# Nanobody variants against an Aphidinae SPIN-DOC-like zinc-finger domain-containing protein

Target: MNVSKKRKIDSECRVFQHKWINQYFVIENKGKVMCLVCRELISVLKEYNIKWHYESKHKVKYDSLYGQLREIEVNKLQ

Starting nanobody, numbered sequentially along the chain: QVQLQESGGGLVQPGGSLRLSCAASGTTFSDSPVGWYRQAPGKERELVASINEADETFYAESVEGRFTISRDNVKNTLYLQMNSLKPEDTAMYYCRDFESDSWGQGTQVTVSS

This is the structural model for those sequences.
């Protein structure tokens, strides 16, 4: 339990979180984040930068995909 | 504590212009993505324009070419220059700081003849 809470604090300190893959259509690439939709690299490994990229550039098109359909699209773009 | 205060809204006729301002304390806008959102009655809040710490900008299709986002790092203030305003631009406009996930209280823009 204490380790899990410390890992949540560490996620704010530049550790890639697997949940971001489906949330923001991204993967980790050599300590950076790559957007699966446009293939741009996001050099700052912080959630708010990844969120900004997704919300600014891709949300309108991709927020309508939910659940399994979203997972299929994520896998397709990998 | 992060505080964001919008200003510059008002009533304007179609084709007119307004400049919105968002003054920030408790955060440094130059270090974070920041943006303007708007919400018309009965609609969801939508992104209008944003700018990240590297000055990369984004504009919603409905406002591109008419609105300009900018930032004054000395005053820690975000701006939205709105030109060629249309009735469809009528909404409450909100400033957002992505780092703190903070929002301002909003400033009303009303475009009506």

All structures and binding effects here came from computational prediction, and none was measured.

## S32N, V34T, F98W

This variant was predicted to strengthen binding and became the parent sequence. In CDR1, N32 formed a hydrogen bond to target Y48, where serine had made no lasting contact. Position 34 only grazed target W52 before and after.

In CDR3, F98 had rested against target W52. Tryptophan kept that contact, extended to target K51 and hydrogen-bonded to target E55, although the binder's framework Y37 lost its own bond to E55. The larger ring and its NH donor plausibly suited this mixed aromatic and charged surface, but the gain belonged to the changes as a group.

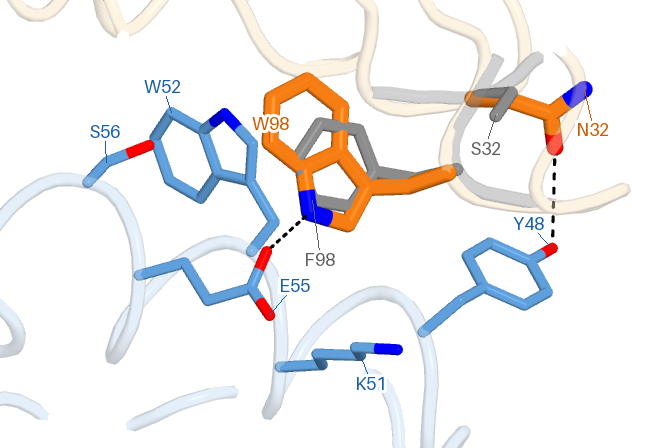
F98W and S32N near target Y48, K51, W52 and E55, with old side chains in gray, new ones in orange and target residues in blue. These views use one predicted model apiece and draw its polar contacts as dashes; the text counts only contacts that most of the models share.

## D31N, N32H, N52Y, F58Y

Predicted affinity was much lower, and the variant had no reliable bound structure. In the parent sequence, CDR1 residue D31 brushed target Y48 and N32 hydrogen-bonded to it. In CDR2, N52 lay against target W52 and F58 against target S56. The tyrosines may have crowded the target helix, particularly the one replacing the much smaller asparagine.

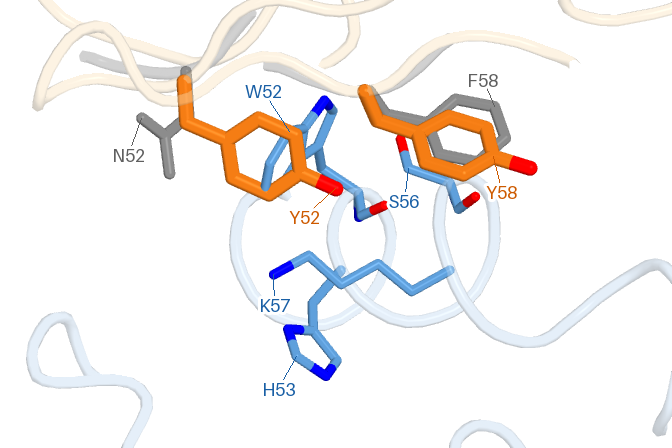
N52Y and F58Y overlaid on the parent pose, beside target W52, S56 and K57.

## N52V, E53A, E56D, W98N

These changes were computed to be strongly unfavorable, leaving the binding mode uncertain. In CDR2, they replaced N52 beside target W52, removed the carboxylate that bonded E53 to target N49, and shortened the lightly engaged E56. W98N took away the ring that had covered target K51 and W52. Asparagine offers far less surface, making this a plausible contributor.

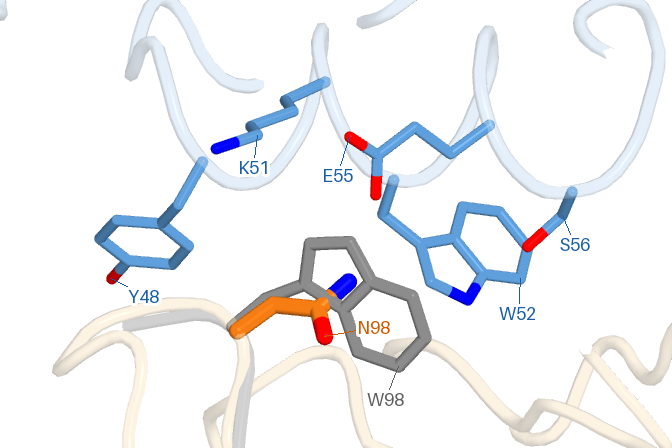
W98N superimposed on the parent pose, facing target K51, W52 and E55.

## A54E, E56D, F58A

This set of CDR2 changes was expected to give a stronger binder and was carried forward. Alanine at 54 had made no consistent contact, whereas glutamate hydrogen-bonded to target S43 in a loop. In the parent sequence, E56 only skimmed target W52 and K57. D56 settled against W52 and formed a salt bridge with K57, despite lying near the like-charged target E40.

A58 still touched target S56, so that contact did not require a ring. Trimming the side chains at 56 and 58 may have let CDR2 sit more comfortably.

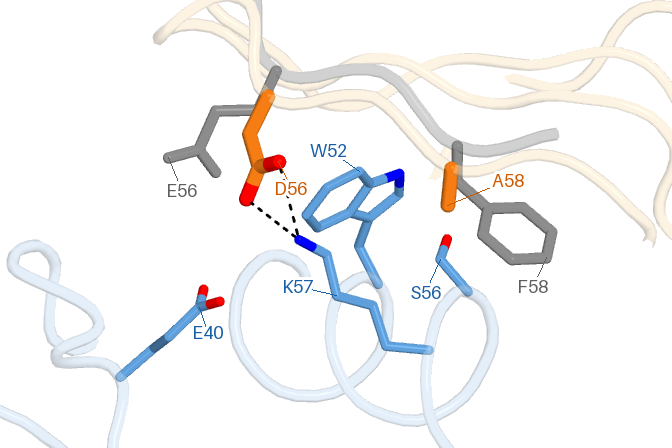
E56D and F58A with target E40, W52, S56 and K57.

## P33T, S50D, R96Y, W98F

The variant was predicted to weaken binding sharply and could not be placed with confidence. CDR1 residue P33 had nestled against target Y48, N49 and W52, while CDR2 residue S50 had hydrogen-bonded to target W52 and S56. In CDR3, R96Y removed a salt bridge to target E55, and W98F removed another donor to that same glutamate. Losing both partners for E55 while adding an acid at 50 was probably a poor match for this helix.

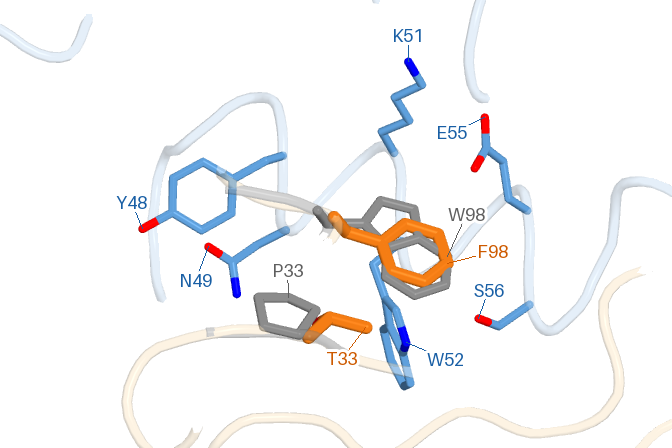
W98F and P33T placed on the parent pose, near target Y48, N49, W52 and E55.

## N32F, P33E, A58S

A much weaker binder was expected, and no dependable complex emerged. Phenylalanine at 32 could not reproduce asparagine's side-chain hydrogen bond to target Y48. P33E put a flexible, charged residue where a compact ring had fitted against target Y48 and W52, which seemed the likeliest problem. A58S added a hydroxyl beside target S56, with an effect that could not be separated from the rest.

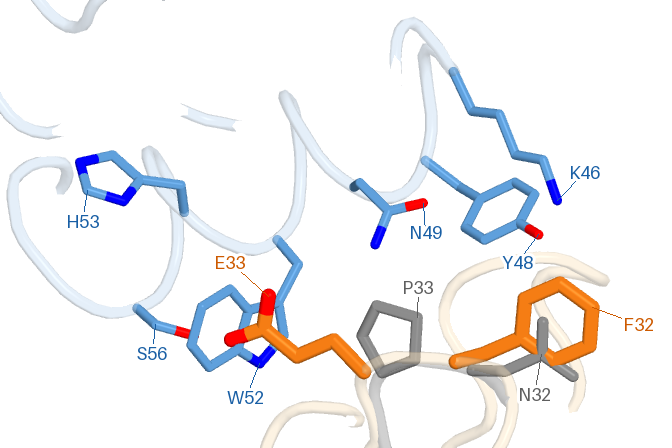
P33E and N32F overlaid on the parent pose, by target Y48, N49 and W52.

## N52W, E53Q, A58L

Predicted affinity fell steeply with these CDR2 changes, and the binder's position was unresolved. E53Q neutralized the residue bonded to target N49, though glutamine can still hydrogen-bond. A58L added bulk beside target S56, where phenylalanine had once fitted. The largest size increase was at binder position 52, where tryptophan may have found too little room against the target's own W52.

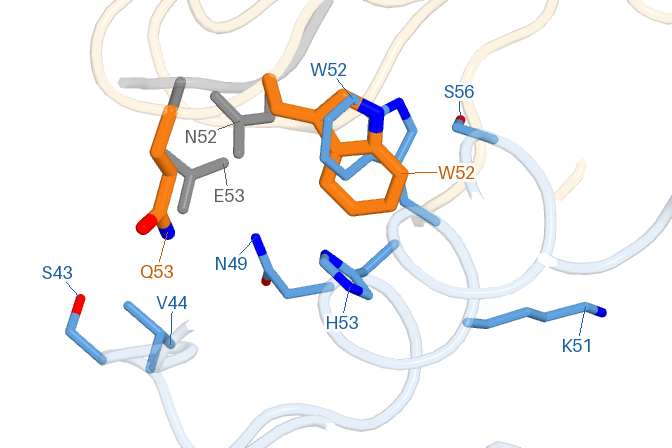
N52W and E53Q superimposed on the parent pose, near target N49, W52 and H53.

## I51V, W98Y, E99K

Together these were computed to be unfavorable. CDR2 position 51 stayed in marginal contact with target W52, and CDR3 position 99 still leaned on target Y48 after its charge was reversed. Y98 kept the contact with target W52 but lost tryptophan's packing on target K51 and its hydrogen bond to E55. The bond from binder N32 to target Y48 also disappeared. These losses suggested that an aromatic ring alone did not reproduce what tryptophan provided.

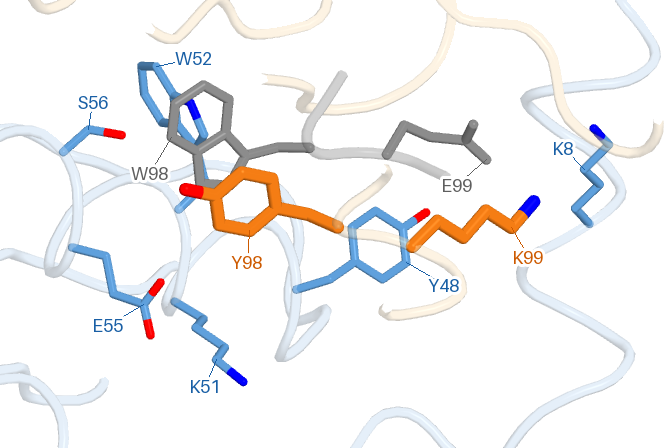
W98Y and E99K with target Y48, K51, W52 and E55.

## I51T, E54D, R96L

This combination was predicted to weaken binding greatly and yielded no trustworthy pose. I51T made a residue at the fringe of target W52 polar, and E54D shortened the side chain bonded to target S43. R96L removed a positive charge near target K51, but also the salt bridge to target E55. Any relief from repulsion was apparently insufficient to offset the other effects.

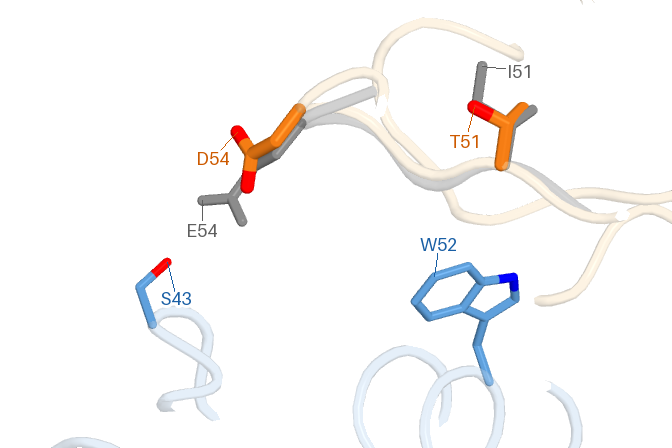
E54D and I51T placed on the parent pose, beside target S43 and W52.

## F29V, N32D, E53P, T57I

Predicted affinity was higher, and this variant became the parent sequence. The contacts did not explain the gain. In CDR1, position 29 had no persistent target contact before or after, and D32 gave up the hydrogen bond to target Y48. In CDR2, P53 lost the bond to target N49, and I57 lost threonine's light touch on target K57.

Proline may have steadied the CDR2 loop, although that was only an inference. The result did show that those hydrogen bonds were dispensable in this background.

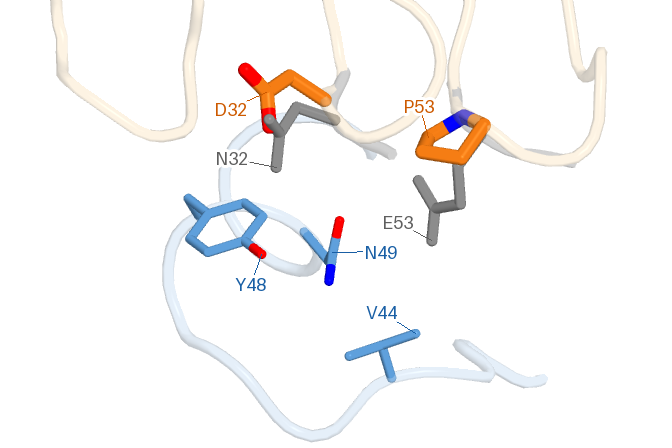
E53P and N32D near target V44, Y48 and N49.

## S50L, D56P, R96K

The changes were computed to be highly unfavorable, with no well-defined complex. S50L replaced the small hydroxyl bonded to target W52 and S56 with a larger nonpolar group. D56P removed the acid paired with target K57 and restricted the backbone. R96K kept the positive charge, but lysine may not have matched arginine's reach and geometry toward target E55.

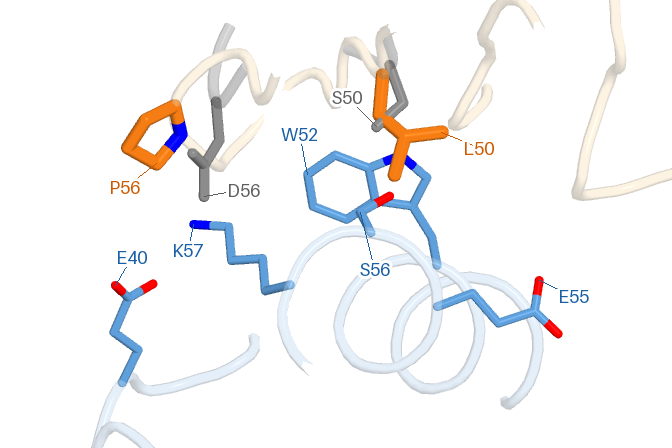
S50L and D56P overlaid on the parent pose, with target W52, S56 and K57.

## P53I, E54D, E99R

Predicted affinity was essentially unchanged, so the parent sequence was kept. I53 gained a contact with target V44 that proline had lacked. D54 preserved the hydrogen bond to target S43, and R99 lay against target Y48 as glutamate had. Either acid could therefore serve at 54, which made E54D a less likely cause of the earlier loss with I51T and R96L.

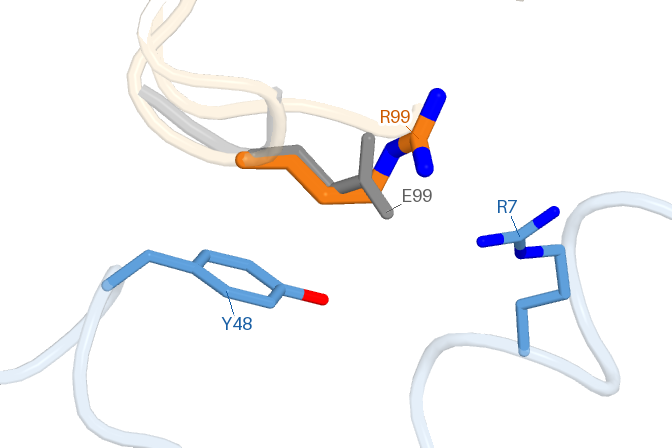
E99R near target R7 and Y48, with the old binder superimposed on the new pose.

## E54H, A58Y, E99L

This variant was expected to be a far weaker binder, and its contacts could not be assigned reliably. It lost the carboxylate bonded to target S43, restored a large ring beside target S56, and put a branched nonpolar residue next to target Y48. Tyrosine at 58 had also accompanied an earlier predicted loss, but because phenylalanine had been tolerated there, bulk alone was an incomplete explanation.

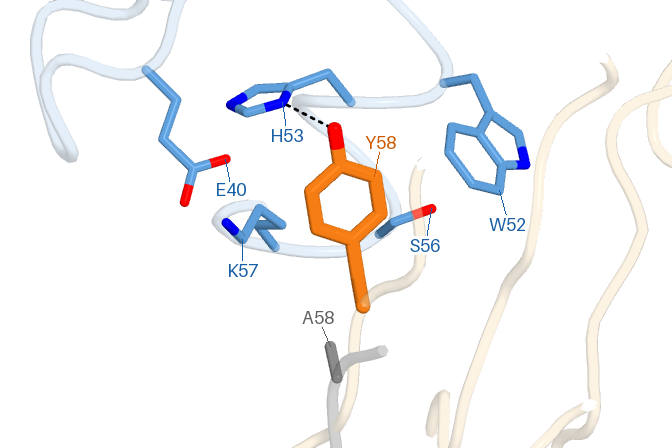
A58Y beside target W52, H53, S56 and K57.

## S50Q, I51T, A58V

These CDR2 changes were predicted to weaken binding severely, leaving no credible pose. Glutamine at 50 could still hydrogen-bond, but was probably too long for the space serine occupied against target W52 and S56. Binder I51 had little target contact, so threonine there might instead have disturbed the nanobody's own packing. A58V added branching next to target S56.

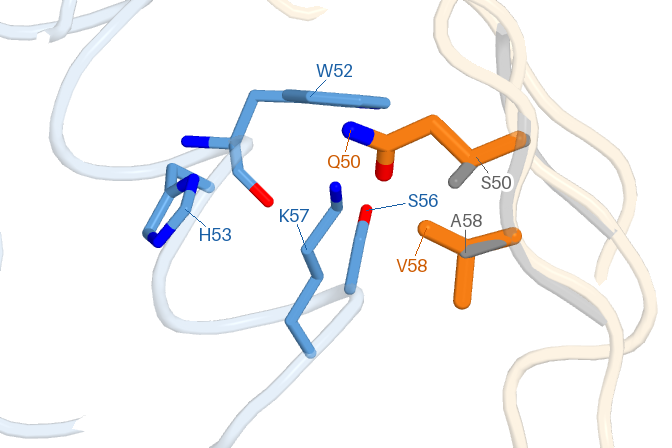
S50Q and A58V superimposed on the parent pose, facing target W52, S56 and K57.

## T34Y, N52T, D56E, R96Y

Predicted affinity dropped far below that of the parent sequence, and the binding mode was unclear. T34Y greatly enlarged a CDR1 residue at the edge of target W52, and N52T introduced branching against the same ring. D56E restored an acid that earlier complexes had accommodated near target K57. R96Y again removed the salt bridge to target E55, a likely contributor that was not tested alone.

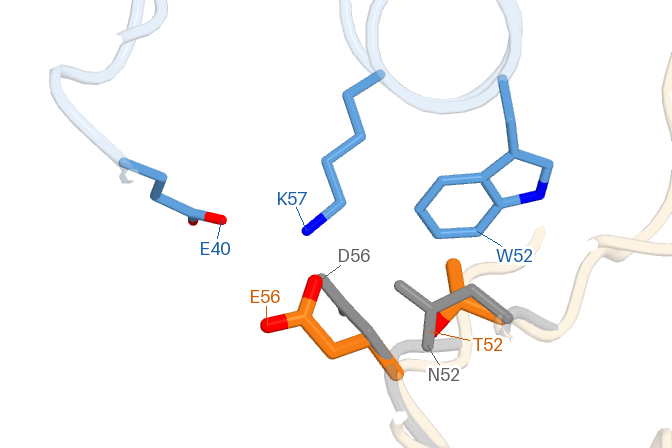
D56E and N52T placed on the parent pose, near target E40, W52 and K57.

## T28I, S30A, T34V, E99R

The computed effect was about neutral, and the changes were not adopted. CDR1 positions 28 and 30 made no stable target contact in either form, and V34 grazed target W52 as threonine had. R99 retained the packing against target Y48 and added a hydrogen bond to it, without a net predicted gain. Position 99 thus appeared to accept long side chains of either charge.

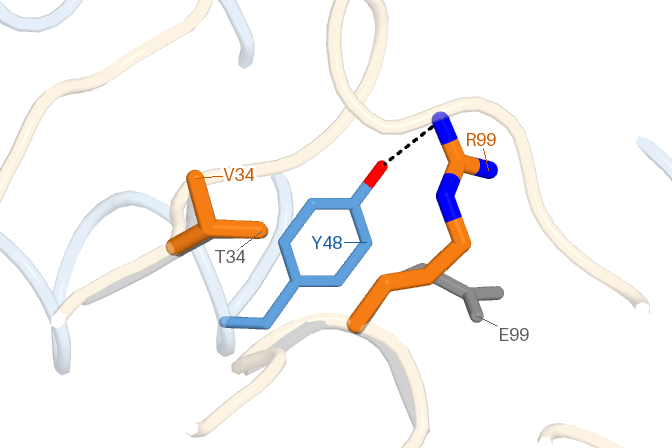
E99R and T34V, with target Y48.

## P33V, S50Y, D56Y, E99D

This set was computed to be very unfavorable and produced no convincing complex. P33V replaced the ring fitted against target Y48, N49 and W52, while E99D shortened the side chain resting on Y48. S50Y put a large aromatic into serine's close contact with target W52 and S56, and D56Y removed the charge paired with target K57. Crowding and the lost salt bridge were both plausible causes.

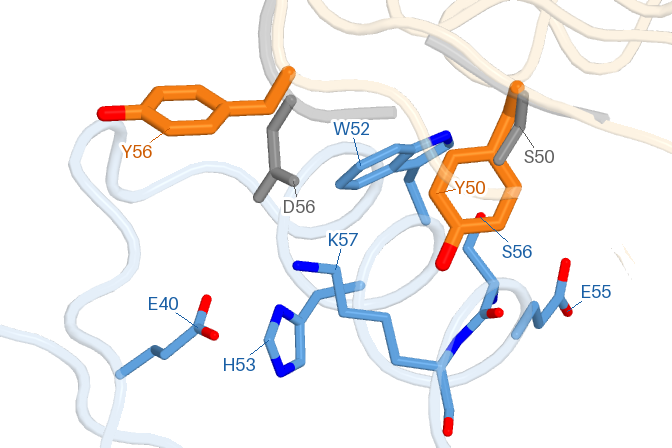
S50Y and D56Y overlaid on the parent pose, beside target W52, S56 and K57.

## What the target wants from a binder

The best design carried F29V, S32D, V34T, E53P, A54E, E56D, T57I, F58A and F98W. Its predicted affinity was much higher than that of the start, with moderate confidence in the modelled interface.

Final sequence: QVQLQESGGGLVQPGGSLRLSCAASGTTVSDDPTGWYRQAPGKERELVASINPEDDIAYAESVEGRFTISRDNVKNTLYLQMNSLKPEDTAMYYCRDWESDSWGQGTQVTVSS

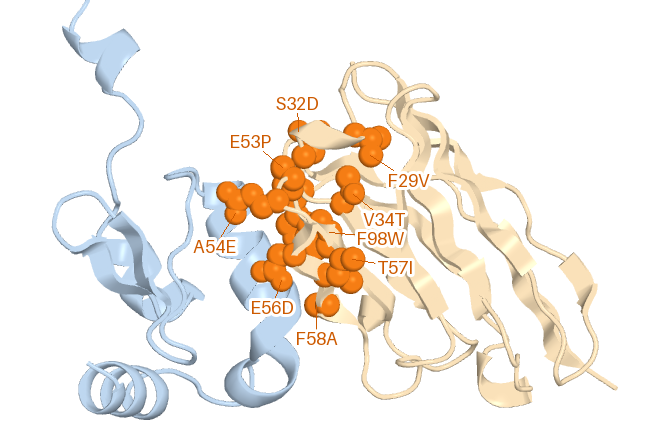
The whole final complex, with the target in pale blue, the binder in pale orange and side chains that differ from the start as orange spheres.

The predictions favored surrounding target W52 with compact binder residues, namely P33, S50 and N52, plus the large ring of W98. They also favored R96 and W98 as partners for target E55, aspartate at 56 for target K57, and an acid at 54 for target S43. Binder A58 and framework L47 rested against target S56, while a long side chain at 99, glutamate or arginine, lay against target Y48. Hydrogen bonds from binder positions 32 and 53 were optional.

The predictions argued against enlarging binder positions 50 or 52, replacing P33 or R96, and shrinking W98. Every variant that altered 33, 50, 52 or 96 was predicted to bind far more weakly. Since each carried other changes too, that pattern supported preserving these residues as a group without establishing how much each contributed.